Biochemist: The target is a plasmid stabilization protein from Desulfovibrio: MKVVWTEAADTDRERIVLFIAADNPHAAIELDALFTAAADSLAALPFRGRIGRVAGTRELVVHKNYILVYGHDALRATLYIKAVVHAALQYPPESVAPDRP

The starting design is an 88-residue minibinder: MSTKEQFKALAKALALRAKDRVTFLSDGSFEYIDDNGNTWNFYPSDDEEMPGVIADLFRKDDDGIATQVFIKEMEIDGENVTLVLEKL

Predicted complex (target, then binder):
Amino acid sequence: MKVVWTEAADTDRERIVLFIAADNPHAAIELDALFTAAADSLAALPFRGRIGRVAGTRELVVHKNYILVYGHDALRATLYIKAVVHAALQYPPESVAPDRP
Amino acid sequence: MSTKEQFKALAKALALRAKDRVTFLSDGSFEYIDDNGNTWNFYPSDDEEMPGVIADLFRKDDDGIATQVFIKEMEIDGENVTLVLEKL
Repeated sequence: MKVVWTEAADTDRERIVLFIAADNPHAAIELDALFTAAADSLAALPFRGRIGRVAGTRELVVHKNYILVYGHDALRATLYIKAVVHAALQYPPESVAPDRP
Repeated sequence: MSTKEQFKALAKALALRAKDRVTFLSDGSFEYIDDNGNTWNFYPSDDEEMPGVIADLFRKDDDGIATQVFIKEMEIDGENVTLVLEKL
């Protein structure tokens, strides 16, 4: 199973790491390593994240403040990291109407 | 015991132990603050091949890092809760 970071997720990750690095470069390095390790773990355990609020995604909590949003493309045997989201923010609003068949 | 029954039993037992340390969340999970100040977010597994209760554990001294654990065994005797955990 291959794990691929989308350009959007790379941008999210870079922005967060640089924000932390301004005050604590060591903590930023550790957080970046945490994101990498968590994403890589999904290759073996693609269903460890909860079903996400956006249809077709799952969410893995890696830190009290940060969630990885990802999707699994079984046809390509590839798992895409789609976003890194701050856990306190309301990441796309919960749908009132569920996905229709 | 089904995942739903395990989850409800755990929530009830921890609430009996320390009701002001249990908070139910809108996503169907609950949060528990243990005696050492660690935060647990318990939820039922979304993995059909690993049914059961899962927690995101935030240890007081881990700078917010989440440790995800699976509850392999659960023994509840009134307010006494014993869990056997597997780190994911």

Where do they meet?

Structural biologist: Along the target's loop from Phe47 to Ile51, its stretch from Arg58 to Lys64, mostly strand, and its helical Leu34. Residues belong to the binder unless I assign them to the target. Every structure and binding effect here is computed, not measured.

Biochemist: What happens with p.Asp27Glu, p.Ser29Leu, p.Asp56Glu and p.Ile65Val?

Structural biologist: Asp27 forms a salt bridge with target Arg50, which Ser29 grazes. Asp56 brushes target Val61, and Ile65 rests on target Leu34. The mutant is predicted to bind more weakly. Glu27 loses the bridge, Leu29 and Glu56 engage that arginine, and Val65 keeps its partner. The lost bridge or smaller valine may outweigh the gains.

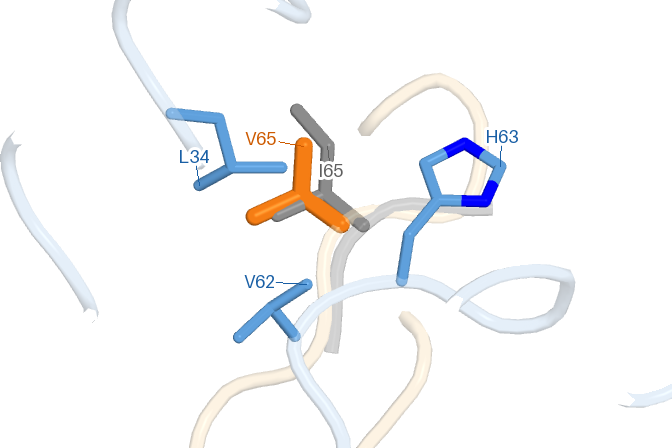
Binder p.Ile65Val beside target Leu34, Val62 and His63, with the old side chain gray, the new orange and target residues blue. Only one of the repeated predictions is pictured each time, with dashes for its possible hydrogen bonds; only those that persist from model to model count as bonds in the text.

Biochemist: And p.Asp27Ser alone?

Structural biologist: Removing that partner of target Arg50 is predicted to weaken binding greatly. No reliable pose emerges, suggesting that the starting design depends on this charge pair.

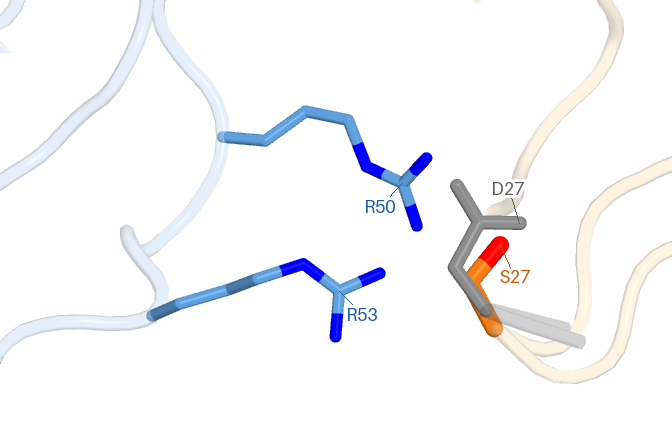
Binder p.Asp27Ser, overlaid on the earlier pose, with target Arg50 and Arg53.

Biochemist: What about p.Ile54Arg?

Structural biologist: Ile54, on strand 4, has no lasting target contact. The modelled interaction gets stronger, making this mutant the incumbent, the design that later substitutions build on. Arg54 hydrogen-bonds to the backbone of target Phe47 and Arg48, apparently outweighing the nearby positive charge of target Arg58. The pose shifts, sacrificing some hydrogen bonds but pairing Asp47 with target Arg58.

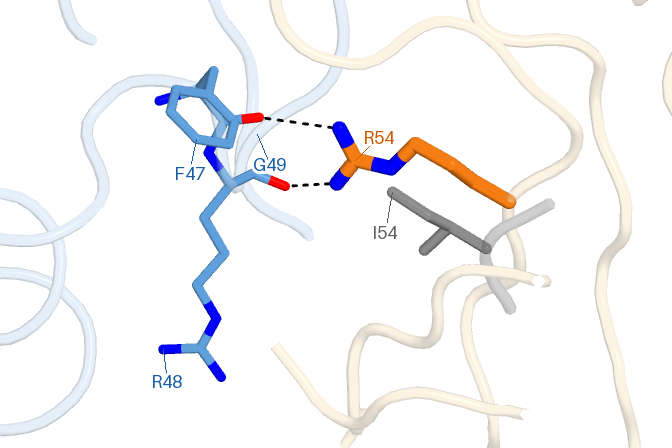
Binder p.Ile54Arg beside target Phe47, Arg48 and Gly49.

Biochemist: How do p.Ser29Ala and p.Arg54Leu fare?

Structural biologist: Ser29 now has no stable contact, while Arg54 holds the target loop's backbone. This pair is predicted to bind worse. Ala29 only grazes target Arg50, Leu54 has no steady partner, and the contacts gained in the shift disappear. Leucine, like isoleucine, lacks side-chain hydrogen-bond donors, which probably explains it.

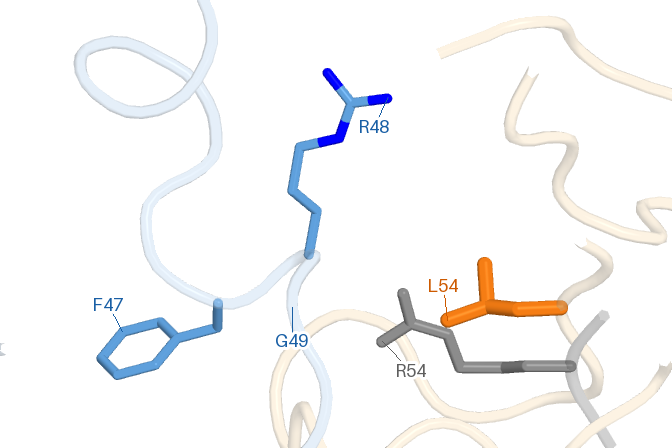
Binder p.Arg54Leu beside target Phe47, Arg48 and Gly49.

Biochemist: And p.Asp47Ser, p.Glu49Arg, p.Asp56Glu and p.Phe58Arg?

Structural biologist: Asp47 and Asp56 pair with target Arg58 and Arg50 respectively. Glu49 lies against target Phe47, and Phe58 against target Val61 and Lys64. The modelled interaction gets far weaker, with no trustworthy pose. Adding arginines and removing acids opposite a basic surface plausibly causes repulsion.

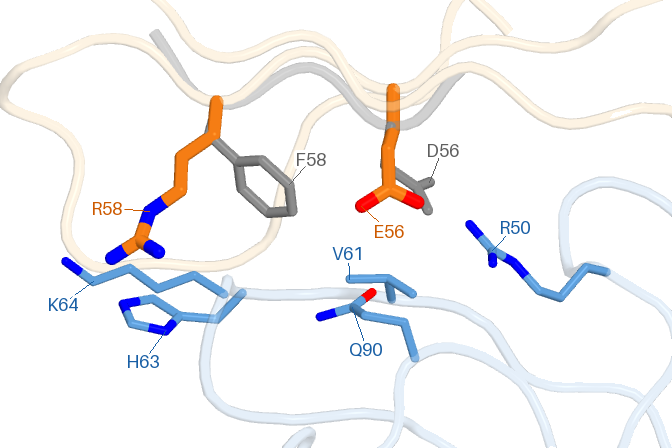
Binder p.Phe58Arg and p.Asp56Glu, overlaid on the earlier pose, with target Arg50, Val61 and Lys64.

Biochemist: What of p.Met50Ala, p.Arg54Trp, p.Phe58Asp and p.Leu88Ser?

Structural biologist: Met50 skims target Phe47, and Leu88 target Leu45 and Arg48; Arg54 and Phe58 hold the target's loop and strand. The mutant is predicted to bind much more weakly. Its placement is uncertain, but losing both the arginine's hydrogen bonds and the phenyl ring's packing is a likely cause.

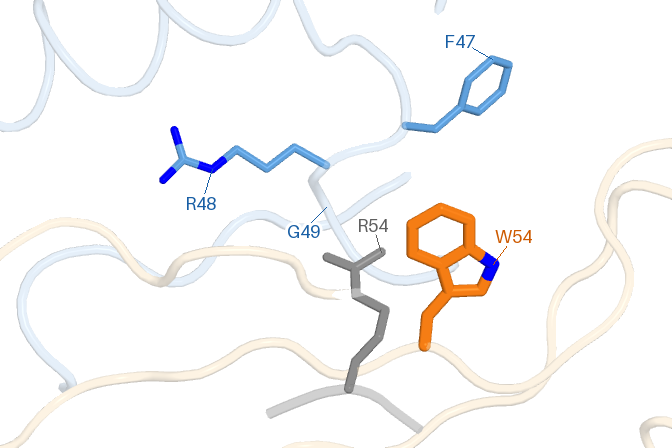
Binder p.Arg54Trp with target Phe47, Arg48 and Gly49.

Biochemist: And p.Phe58Trp by itself?

Structural biologist: Phe58, on strand 4, sits against target Val61 and Lys64. The substitution is predicted to weaken binding sharply, leaving no dependable pose. Tryptophan is still aromatic, so the trouble may be fitting its larger ring.

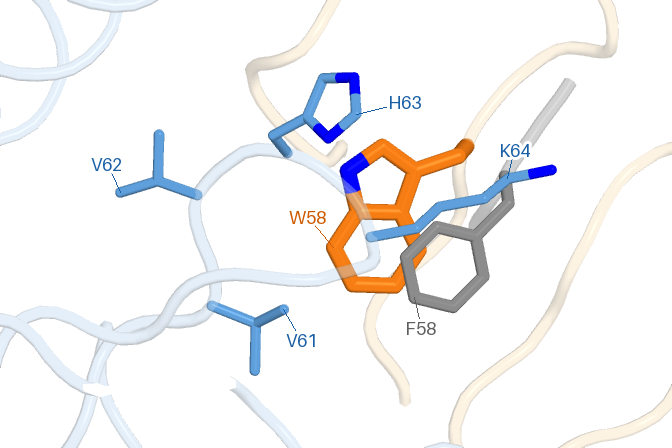
Binder p.Phe58Trp with target Val61 through Lys64.

Biochemist: What do p.Tyr43Phe and p.Ser45Glu do?

Structural biologist: On strand 3, Tyr43 leans on target Arg50, while Ser45 has no steady partner. The mutant is predicted to bind more tightly and becomes the incumbent. Phe43 preserves the packing, and Glu45 reaches target Arg50 and Ile51, hydrogen-bonding to the latter's backbone. Glutamate's reach may be what helps, though neither substitution is isolated.

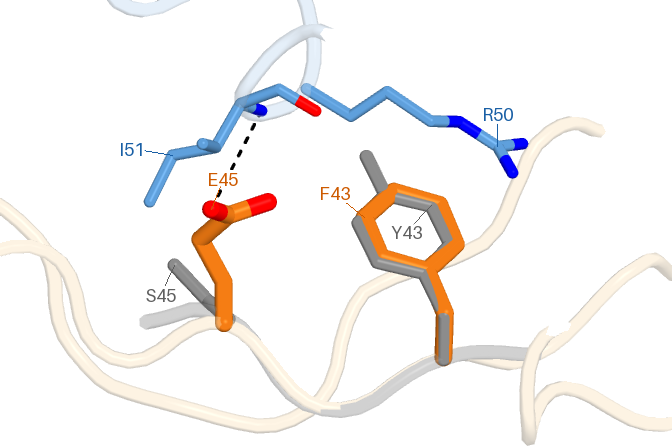
Binder p.Ser45Glu and p.Tyr43Phe by target Arg50 and Ile51, with the old binder overlaid on the new pose.

Biochemist: How about p.Arg54Gln with p.Gly64Glu?

Structural biologist: Arg54 bonds to the target loop, and Gly64 makes a backbone hydrogen bond with target Lys64. Together they are predicted to weaken binding greatly. Gln54 scarcely reaches target Arg48. Glu64 touches target Leu34 but approaches target Glu30, so repulsion may compound the lost hydrogen bonds.

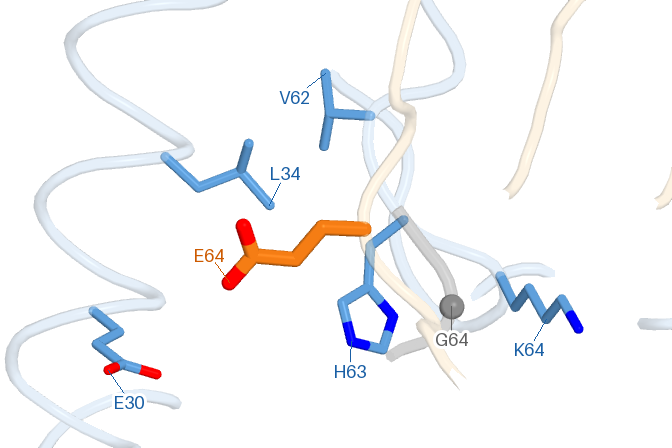
Binder p.Gly64Glu with target Glu30, Leu34 and Lys64.

Biochemist: And p.Glu31Thr, p.Asn41Asp, p.Phe43Glu and p.Ile65Ser?

Structural biologist: Glu31 has no steady contact, Asn41 hydrogen-bonds to target Arg50, Phe43 lies against that arginine, and Ile65 meets target Leu34. This mutant is predicted to bind far worse. Glu43 gains a salt bridge to target Arg50, but Asp41 disengages and Asp56 loses its own bridge. The acids may compete, and serine probably covers the target's leucine poorly.

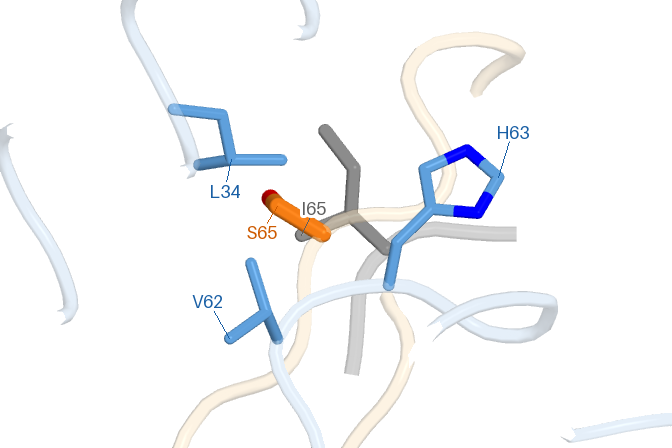
Binder p.Ile65Ser beside target Leu34, Val62 and His63.

Biochemist: What follows from p.Asp47Glu and p.Leu57Tyr?

Structural biologist: Asp47 pairs with target Arg58; Leu57, on strand 4, has no stable target contact. The modelled interaction gets much weaker. Glu47 only brushes target Ile51, and Glu45 leaves that residue for target Arg58. Tyr57 gains no partner and might disturb the binder's own packing.

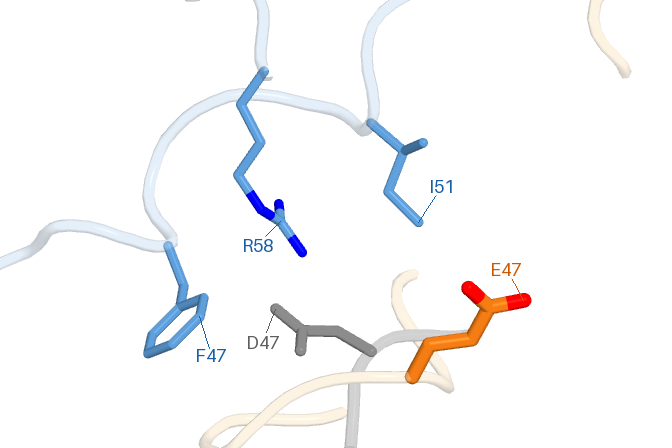
Binder p.Asp47Glu with target Phe47, Ile51 and Arg58.

Biochemist: And p.Leu25Tyr, p.Ser26Ile, p.Arg54Gln and p.Ile65Ala?

Structural biologist: Only Arg54 and Ile65 steadily engage the target, at its loop backbone and its Leu34. The combination is predicted to bind far more weakly. Ala65 still touches that leucine, but Gln54 loses the backbone bonds and Glu45 releases target Ile51. A looser hold on the loop probably contributes.

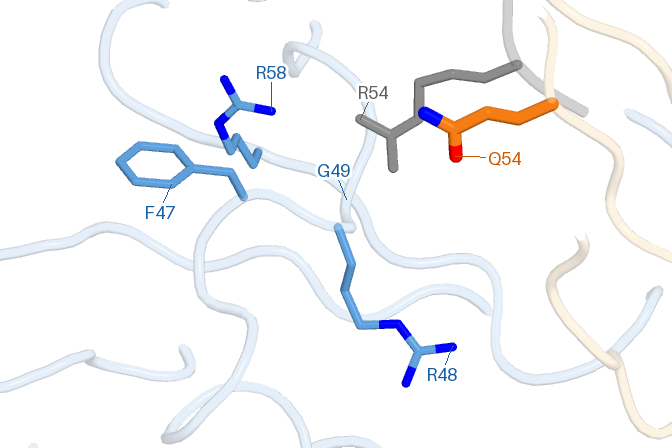
Binder p.Arg54Gln with target Phe47, Arg48 and Arg58.

Biochemist: What about p.Phe24Met and p.Leu25Ala?

Structural biologist: Both sit on strand 1 without lasting target contacts. The pair is predicted to weaken binding. Neither replacement engages the target, so the contacts don't explain this result.

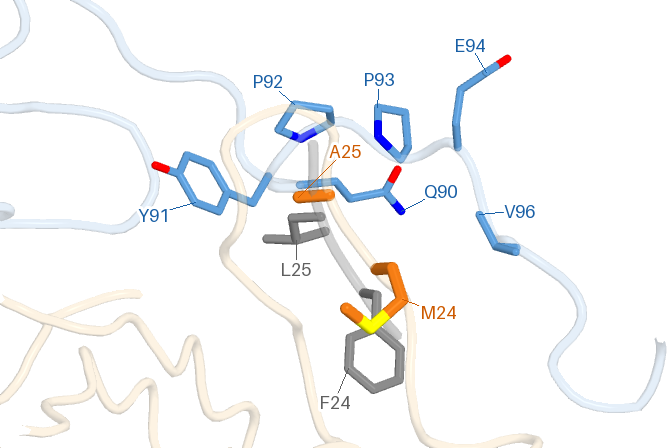
Binder p.Leu25Ala and p.Phe24Met with target Gln90 through Glu94 and Val96.

Biochemist: How do p.Lys8Glu, p.Thr39Glu, p.Pro44Phe and p.Asp47Glu fare?

Structural biologist: Of these, only Asp47 has a steady partner, target Arg58. The mutant is predicted to bind better, and all four substitutions enter the incumbent. Glu39 forms a salt bridge with target Lys64, Glu47 lies against target Ile51, and Glu8 and Phe44 make no stable contact. Glu45 pairs with target Arg58 while keeping target Ile51, unlike in the earlier Glu47 mutant. Better charge matching may be responsible, but no single substitution can take the credit.

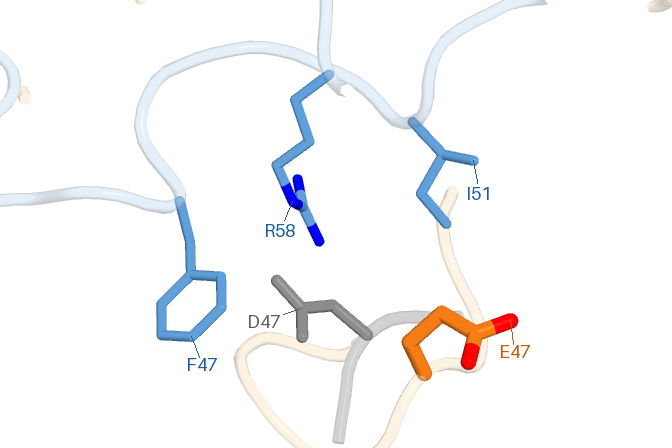
Binder p.Asp47Glu with target Phe47, Ile51 and Arg58.

Biochemist: And p.Glu39Ser with p.Asp63Glu?

Structural biologist: Glu39 pairs with target Lys64, and Asp63's backbone bonds to target His63. Predicted binding is essentially unchanged, so the incumbent stays. Ser39 loses the bridge, while Glu63 keeps the backbone bond but nears target Glu30. That bridge therefore seems dispensable.

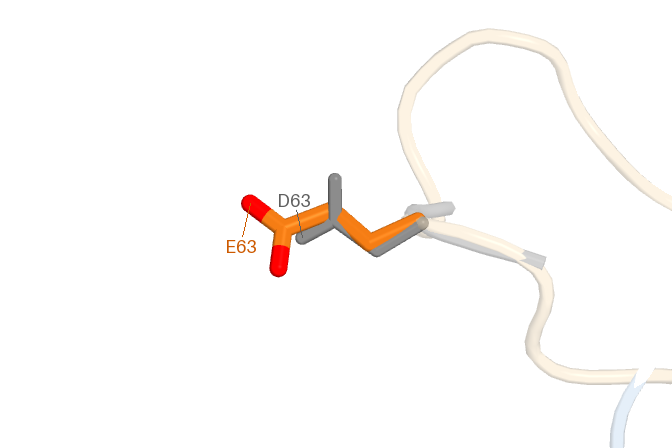
Binder p.Asp63Glu, with no target residue near enough to draw.

Biochemist: What does p.Gln68Asp do?

Structural biologist: Gln68, on strand 5, nestles against target Arg48 and Leu60 and hydrogen-bonds to the backbone of target Val61. The modelled interaction gets weaker. Asp68 gains a salt bridge with target Arg48 but loses the other partners, and Leu88 releases target Leu45 and Arg48. Charge apparently cannot replace glutamine's reach and amide group.

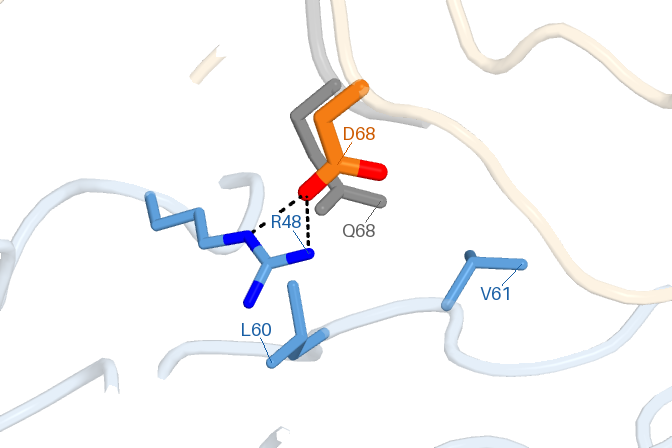
Binder p.Gln68Asp beside target Arg48, Leu60 and Val61.

Biochemist: Which design comes out best overall?

Structural biologist: The incumbent carrying p.Lys8Glu, p.Thr39Glu, p.Tyr43Phe, p.Pro44Phe, p.Ser45Glu, p.Asp47Glu and p.Ile54Arg. It has a confidently modelled interface and is predicted to bind far better than the start: MSTKEQFEALAKALALRAKDRVTFLSDGSFEYIDDNGNEWNFFFEDEEEMPGVRADLFRKDDDGIATQVFIKEMEIDGENVTLVLEKL

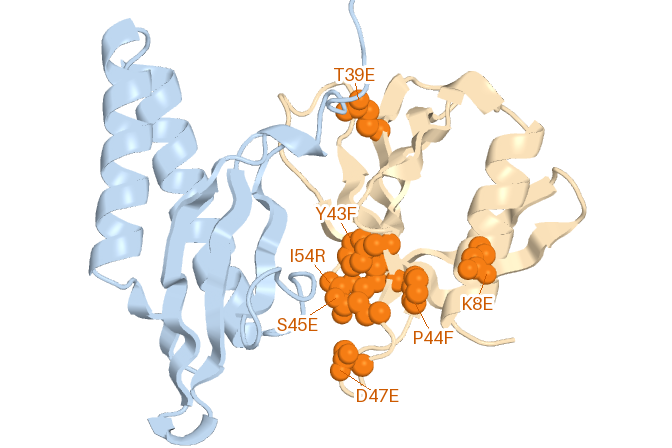
The final complex, target pale blue and binder pale orange, with side chains that differ from the start as orange spheres.

Biochemist: So what does this target want from a binder?

Structural biologist: The predictions favor Arg54 for hydrogen bonds to the target loop's backbone, and Gln68 for reaching the target strand. They favor acids facing the target's arginines, notably Glu45 and Asp56, though that evidence comes from combined substitutions. Asp27 matters in the starting design but has no steady contact in the final one. For packing, they favor Phe43 on target Arg50, Phe58 on target Val61 and Lys64, and probably a full-sized hydrophobic residue such as Ile65 on target Leu34. Gly64 and Ala66 supply backbone pairing with target Lys64 and Val62.

They argue against tryptophan at binder position 58 and aspartate at 68. More tentatively, avoid charge at 58, hydrophobic residues or glutamine at 54, an acid at 64 near target Glu30, and crowding more acids around target Arg50.